User: The target is PhnH, a protein of the phosphonate C-P lyase system from Alphaproteobacteria.
Target sequence: MATTLEIPTIYRPNNQQRLFRLLLDAMAHPGSVAALSAWTDEAPAYLAVLAALCDGAVTIADLDAMLEDADWRFLEAARADFAGARFIVARGDRSPAAGLAPTLGDLTAPEMGATIILVIAELVRPGLSVQASGPGIKGTREISLGTLDQEWITRRADWVRFFPMGVDLLICDRARVLALPRSTRIKSEGAAS
Starting minibinder, 63 residues: MDEVMEKVYEVLKKLFSGEEISPELLRKAEYVFYLAEKYGKEVVVEKLRELGMDEAADELERW
How does the binder sit?

Expert: Every structure and binding effect here is predicted; none is measured. The binder's first helix lies across the target's L24, D25 and A28. Its second runs from the target's F20 and L53, past M27, toward F163. Binder R27, E30, E37 and K47 form salt bridges with target D55, R86, R185 and E111, respectively.

User: Do the binder swaps M5I and S22A weaken the interaction?

Expert: Yes, the predicted interaction weakens greatly, so the start remains the running best. M5 rests against the target's A28 and P135, while S22 grazes its F20. The variant has no reliable placement, leaving it unclear which swap matters.

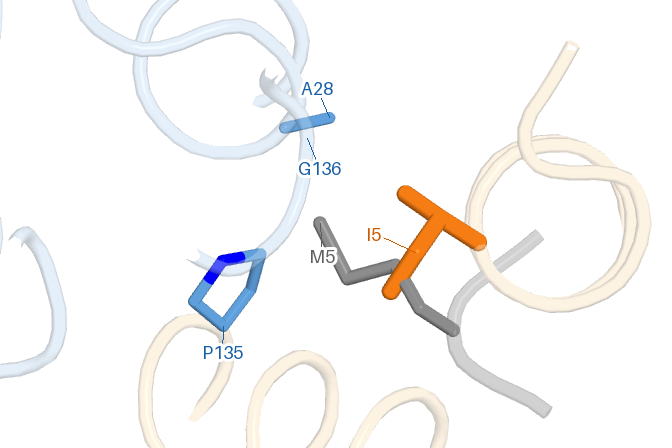
M5I near target A28, P135 and G136, with the old side chain gray, the new one orange and target residues blue. Each close-up shows one of several predicted models, with close polar atoms joined by dashes; the text follows the consensus of the predictions, so the two can differ.

User: How does predicted affinity change with E20W and Y31T?

Expert: It falls, and both are dropped. In the first-to-second-helix loop, E20 only brushes the target's Q17, whereas Y31 in the second helix meets its P110 and E111. With the variant's position uncertain, contacts cannot explain the decline.

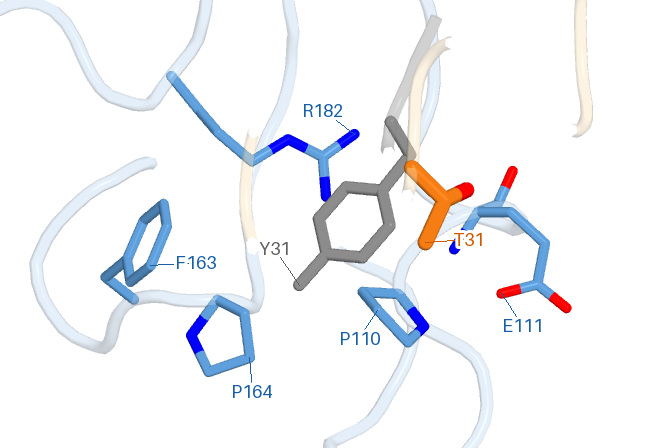
Y31T with target P110, E111 and F163.

User: Your verdict on E30L with Y31S: tighter, looser or the same?

Expert: Tighter, by prediction, and this becomes the running best. E30 pairs with the target's R86 but sits near its like-charged D168. Leucine gives up the charge, keeps target M27 and adds L24, plausibly suiting this nonpolar patch. S31 retains target E111 but not P110. Neither swap can take sole credit.

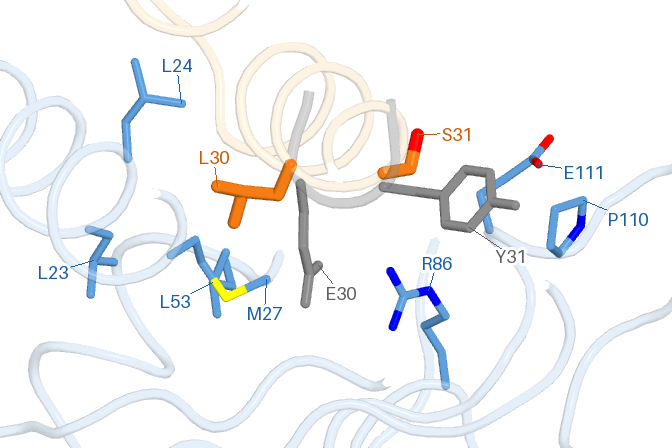
E30L and Y31S with target L24, M27, R86 and E111.

User: Suppose R27T is present. Is this a poorer binder?

Expert: Yes, a far poorer one in the prediction, so arginine stays. R27 bridges to the target's D55, hydrogen-bonds to its L53 backbone and lies along V58 and F87. Short, neutral threonine probably cannot replace that combination, and no dependable pose emerges.

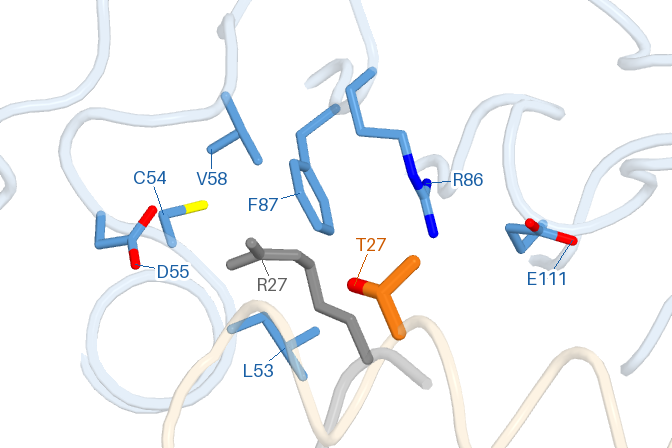
R27T with target L53, D55, V58 and F87.

User: Is binding lower or higher after F16L and L26Y?

Expert: Predicted binding is much lower, and neither is kept. At the first helix's end, the F16L swap retains target L24 but loses R21. Y26 trades target A52 for L23 and L24, hydrogen-bonding to the L23 backbone. Binder Y9 and L12 also lose contacts, suggesting that the pair unsettles the first helix.

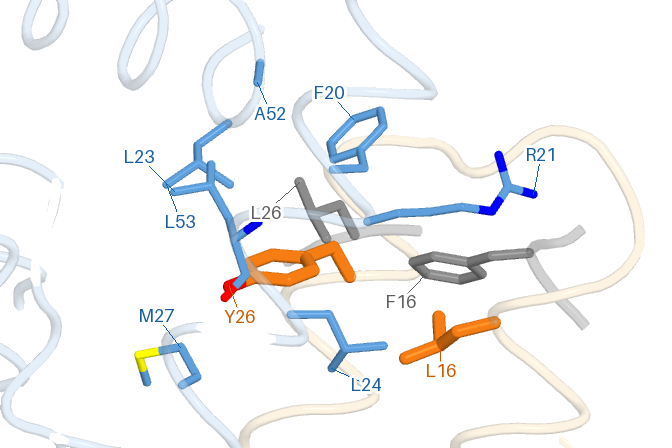
L26Y and F16L with target F20, R21, L23 and L24.

User: Do R27I and S31K weaken the interaction?

Expert: Yes, the modelled interaction weakens sharply, and both are discarded. The complex cannot be placed with confidence. Isoleucine cannot form arginine's salt bridge to target D55, which may mask any effect of lysine near target E111.

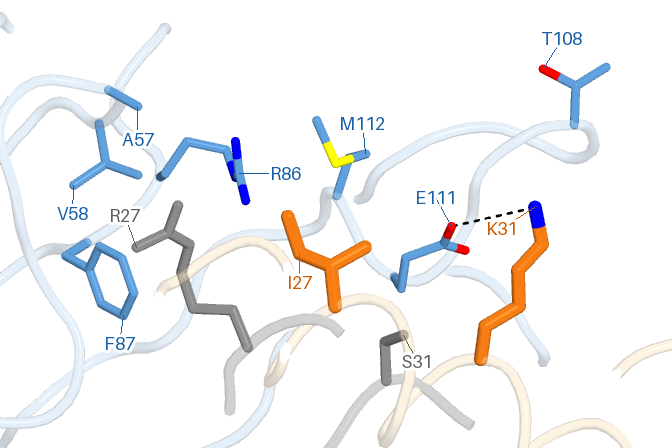
R27I and S31K with target V58, F87 and E111.

User: What does R27L do to predicted affinity?

Expert: It falls steeply, without a trustworthy pose, and R27 stays. Leucine is nonpolar like arginine's stem, so greasy contact with target V58 and F87 seems insufficient without the charged tip.

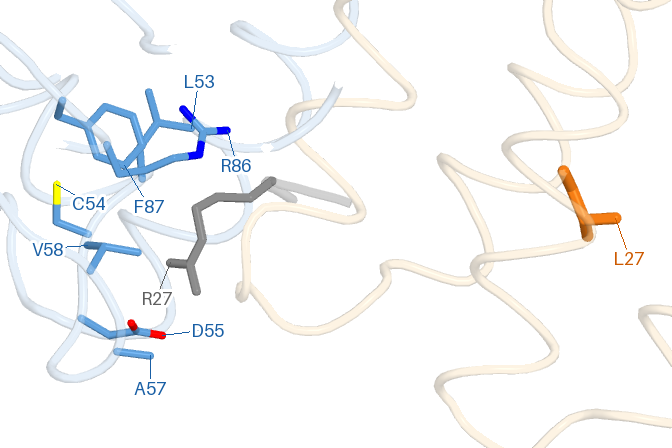
R27L laid onto the earlier design's pose, with target L53, D55 and F87.

User: Tighter, looser or the same with L12T and L30V?

Expert: Looser, as computed, so both leucines remain. T12 in the first helix scarcely reaches the target's L24, and V30 loses it while keeping M27. Both side chains are shorter, suggesting that covering L24 matters.

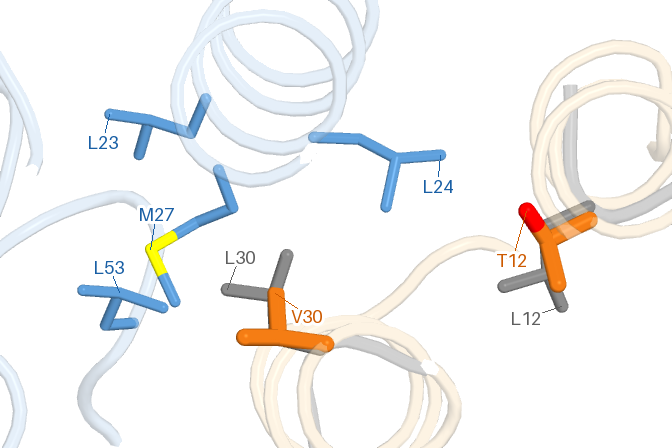
L30V and L12T with target L24 and M27.

User: Would E37L make a poorer binder?

Expert: Yes, it is predicted to be poorer and is set aside. Late in the second helix, leucine keeps target P135 and adds F163, but forfeits the salt bridge with R185. The extra nonpolar contact apparently does not compensate.

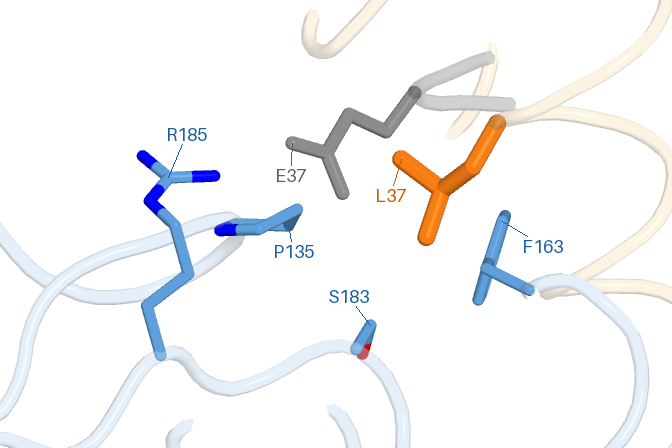
E37L with target P135, F163 and R185.

User: Is binding lower or higher after R27H?

Expert: Far lower, according to the prediction, and the running best stands. No convincing pose forms. Histidine can hydrogen-bond, but it is shorter and mostly neutral, probably a weak substitute for arginine beside target D55.

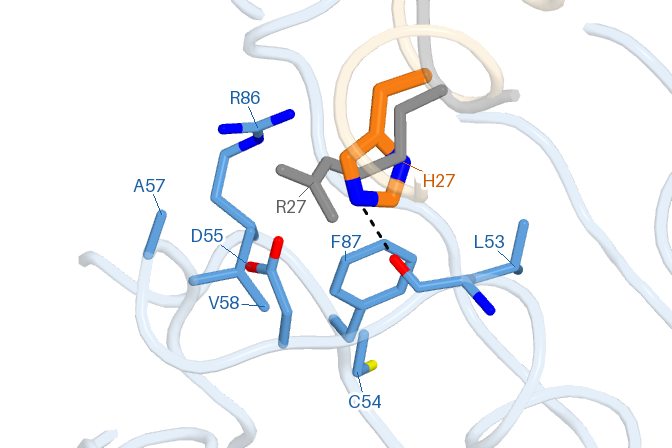
R27H with target L53, D55 and F87.

User: Do E6L and E37K weaken the interaction?

Expert: Yes, they are expected to, and neither carries forward. Position 6 goes from skimming target H29 to no lasting contact. K37 keeps target P135 but loses the R185 bridge. That echoes E37L, although this trial does not separate the swaps.

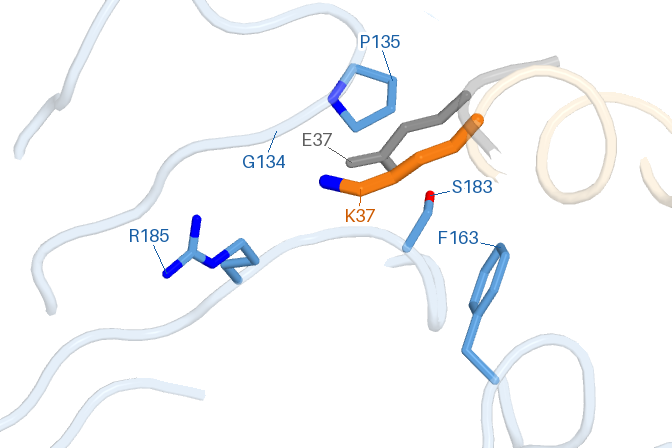
E37K with target P135, F163 and R185.

User: Describe the change in predicted affinity with R27W and Y39W.

Expert: It drops heavily, so both are left behind. Y39 touches target P164 beforehand, but the variant's placement is too uncertain to follow that contact. Losing R27 is the likely cause, given the single swaps there.

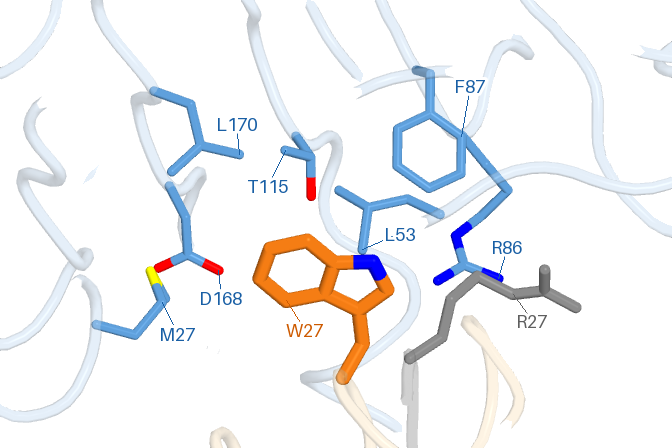
R27W with target L53, R86 and F87.

User: And I21W: tighter, looser or the same?

Expert: About the same in the prediction, and I21 stays. This loop residue touches target F20 and makes a backbone hydrogen bond with Q17. Tryptophan spreads over target P13, Q16, Q17 and F20 but loses that bond. Broader contact need not bring a gain.

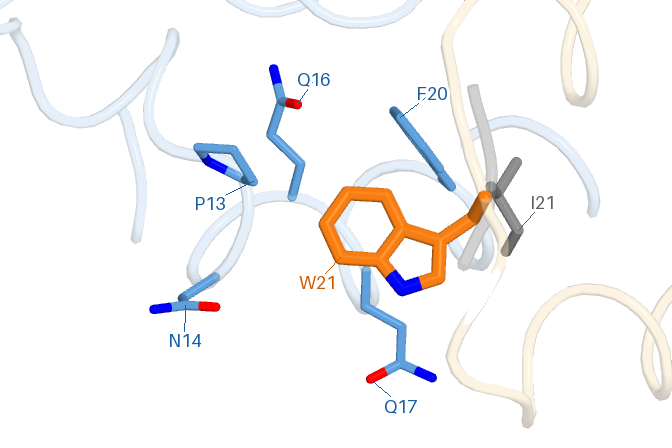
I21W with target P13, Q16, Q17 and F20.

User: Suppose Y34I and K38E are present. Is the binder poorer?

Expert: No, it is predicted to be better and becomes the running best. I34 keeps target F163 and R182 while giving up tyrosine's hydrogen bonds to the P110 and E111 backbone. E38 loses a hydrogen bond to the target's F163 backbone but takes over the R185 salt bridge from binder E37, which turns to target S183. An acid may suit this spot near arginine, but the gain belongs to the pair.

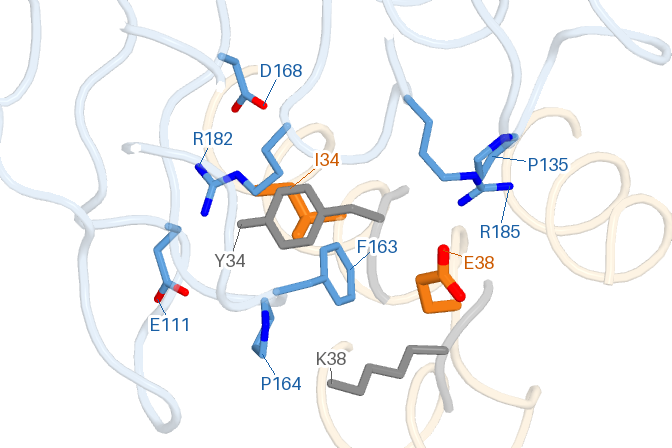
Y34I and K38E with target F163, R182 and R185.

User: Is binding lower or higher after P23D?

Expert: Computed binding is much lower, so proline remains. P23 begins the second helix, nestled against target A52 through D55. Aspartate might be repelled by D55, but without a reliable pose that is conjecture.

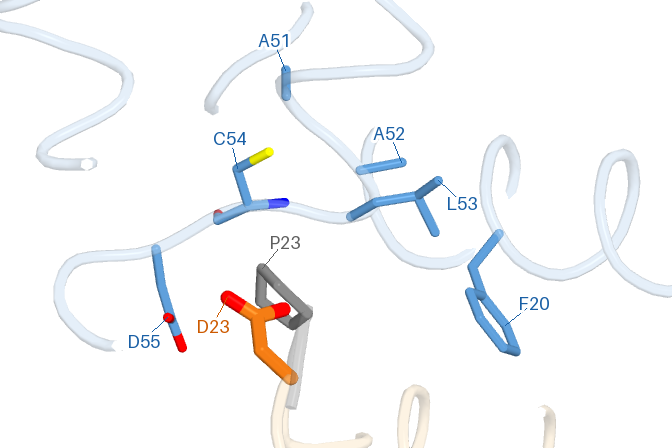
P23D with target A52, L53, C54 and D55.

User: Does L26R weaken the interaction?

Expert: No, the predicted interaction tightens greatly, giving a new running best. L26 sits among target F20, L23, A52 and L53. Arginine keeps F20 and hydrogen-bonds to Q16 and the A52 backbone. Its long, flexible stem and polar tip appear to suit this boundary between nonpolar and polar surface. Binder D2 also gains contact with target P135 and G136.

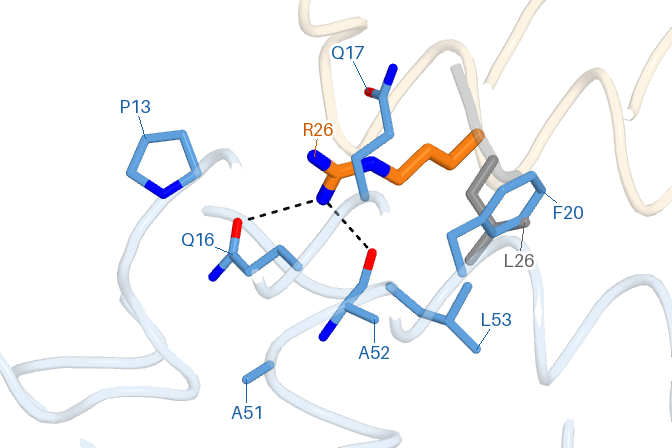
L26R with target Q16, F20 and A52.

User: How does predicted affinity respond to F33P?

Expert: It falls a long way, and F33 stays. Its ring covers target L24, M27 and A28, whereas proline makes no persistent contact. Binder Y9 also loses its hydrogen bond to target D25. Proline in mid-helix probably distorts the backbone besides removing the ring.

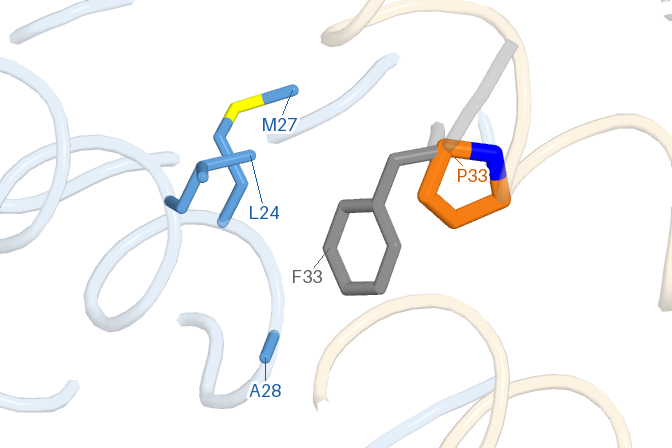
F33P with target L24, M27 and A28.

User: Your verdict on W63M?

Expert: Essentially the same predicted binding, so W63 is retained. Neither side chain at the binder's C-terminus makes sustained contact with the target.

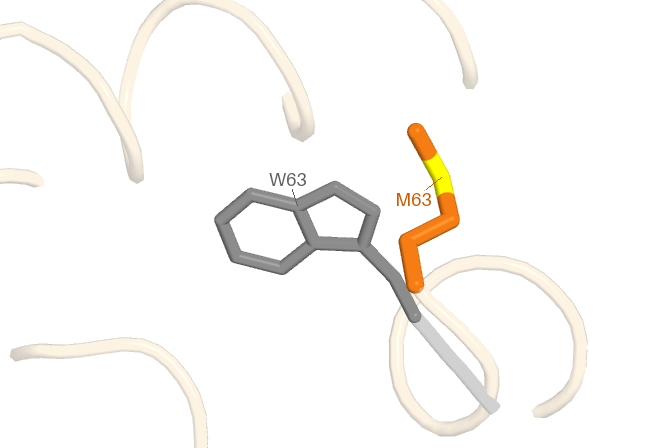
W63M, with no target residue close enough to be drawn.

User: Which design is best overall?

Expert: The one carrying E30L, Y31S, Y34I, K38E and L26R. It is predicted to bind far better than the start, with a confidently modelled interface.
Final sequence: MDEVMEKVYEVLKKLFSGEEISPELRRKALSVFILAEEYGKEVVVEKLRELGMDEAADELERW

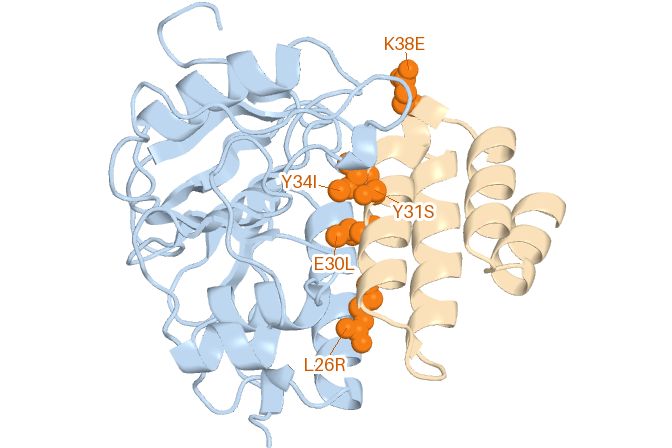
The final complex, with the target pale blue, the binder pale orange and side chains differing from the start as orange spheres.

User: What does this target want from a binder?

Expert: The predictions favor two arginines on the binder's second helix: R26 reaching target Q16 and the A52 backbone, and R27 engaging target D55 and the L53 backbone. They favor nonpolar cover over target L24, M27 and A28, supplied by binder L12, L30 and F33, with M5 and Y9 alongside and Y9 hydrogen-bonding to target D25.

Binder S31, I34 and E38 are favored only as parts of paired swaps. An acid near target R185 seems helpful, although that salt bridge is absent from the final model. The predictions argue against replacing R27, putting aspartate at 23 or proline at 33, and shortening 12 and 30 together. Extra bulk at 21 or methionine at 63 makes little predicted difference.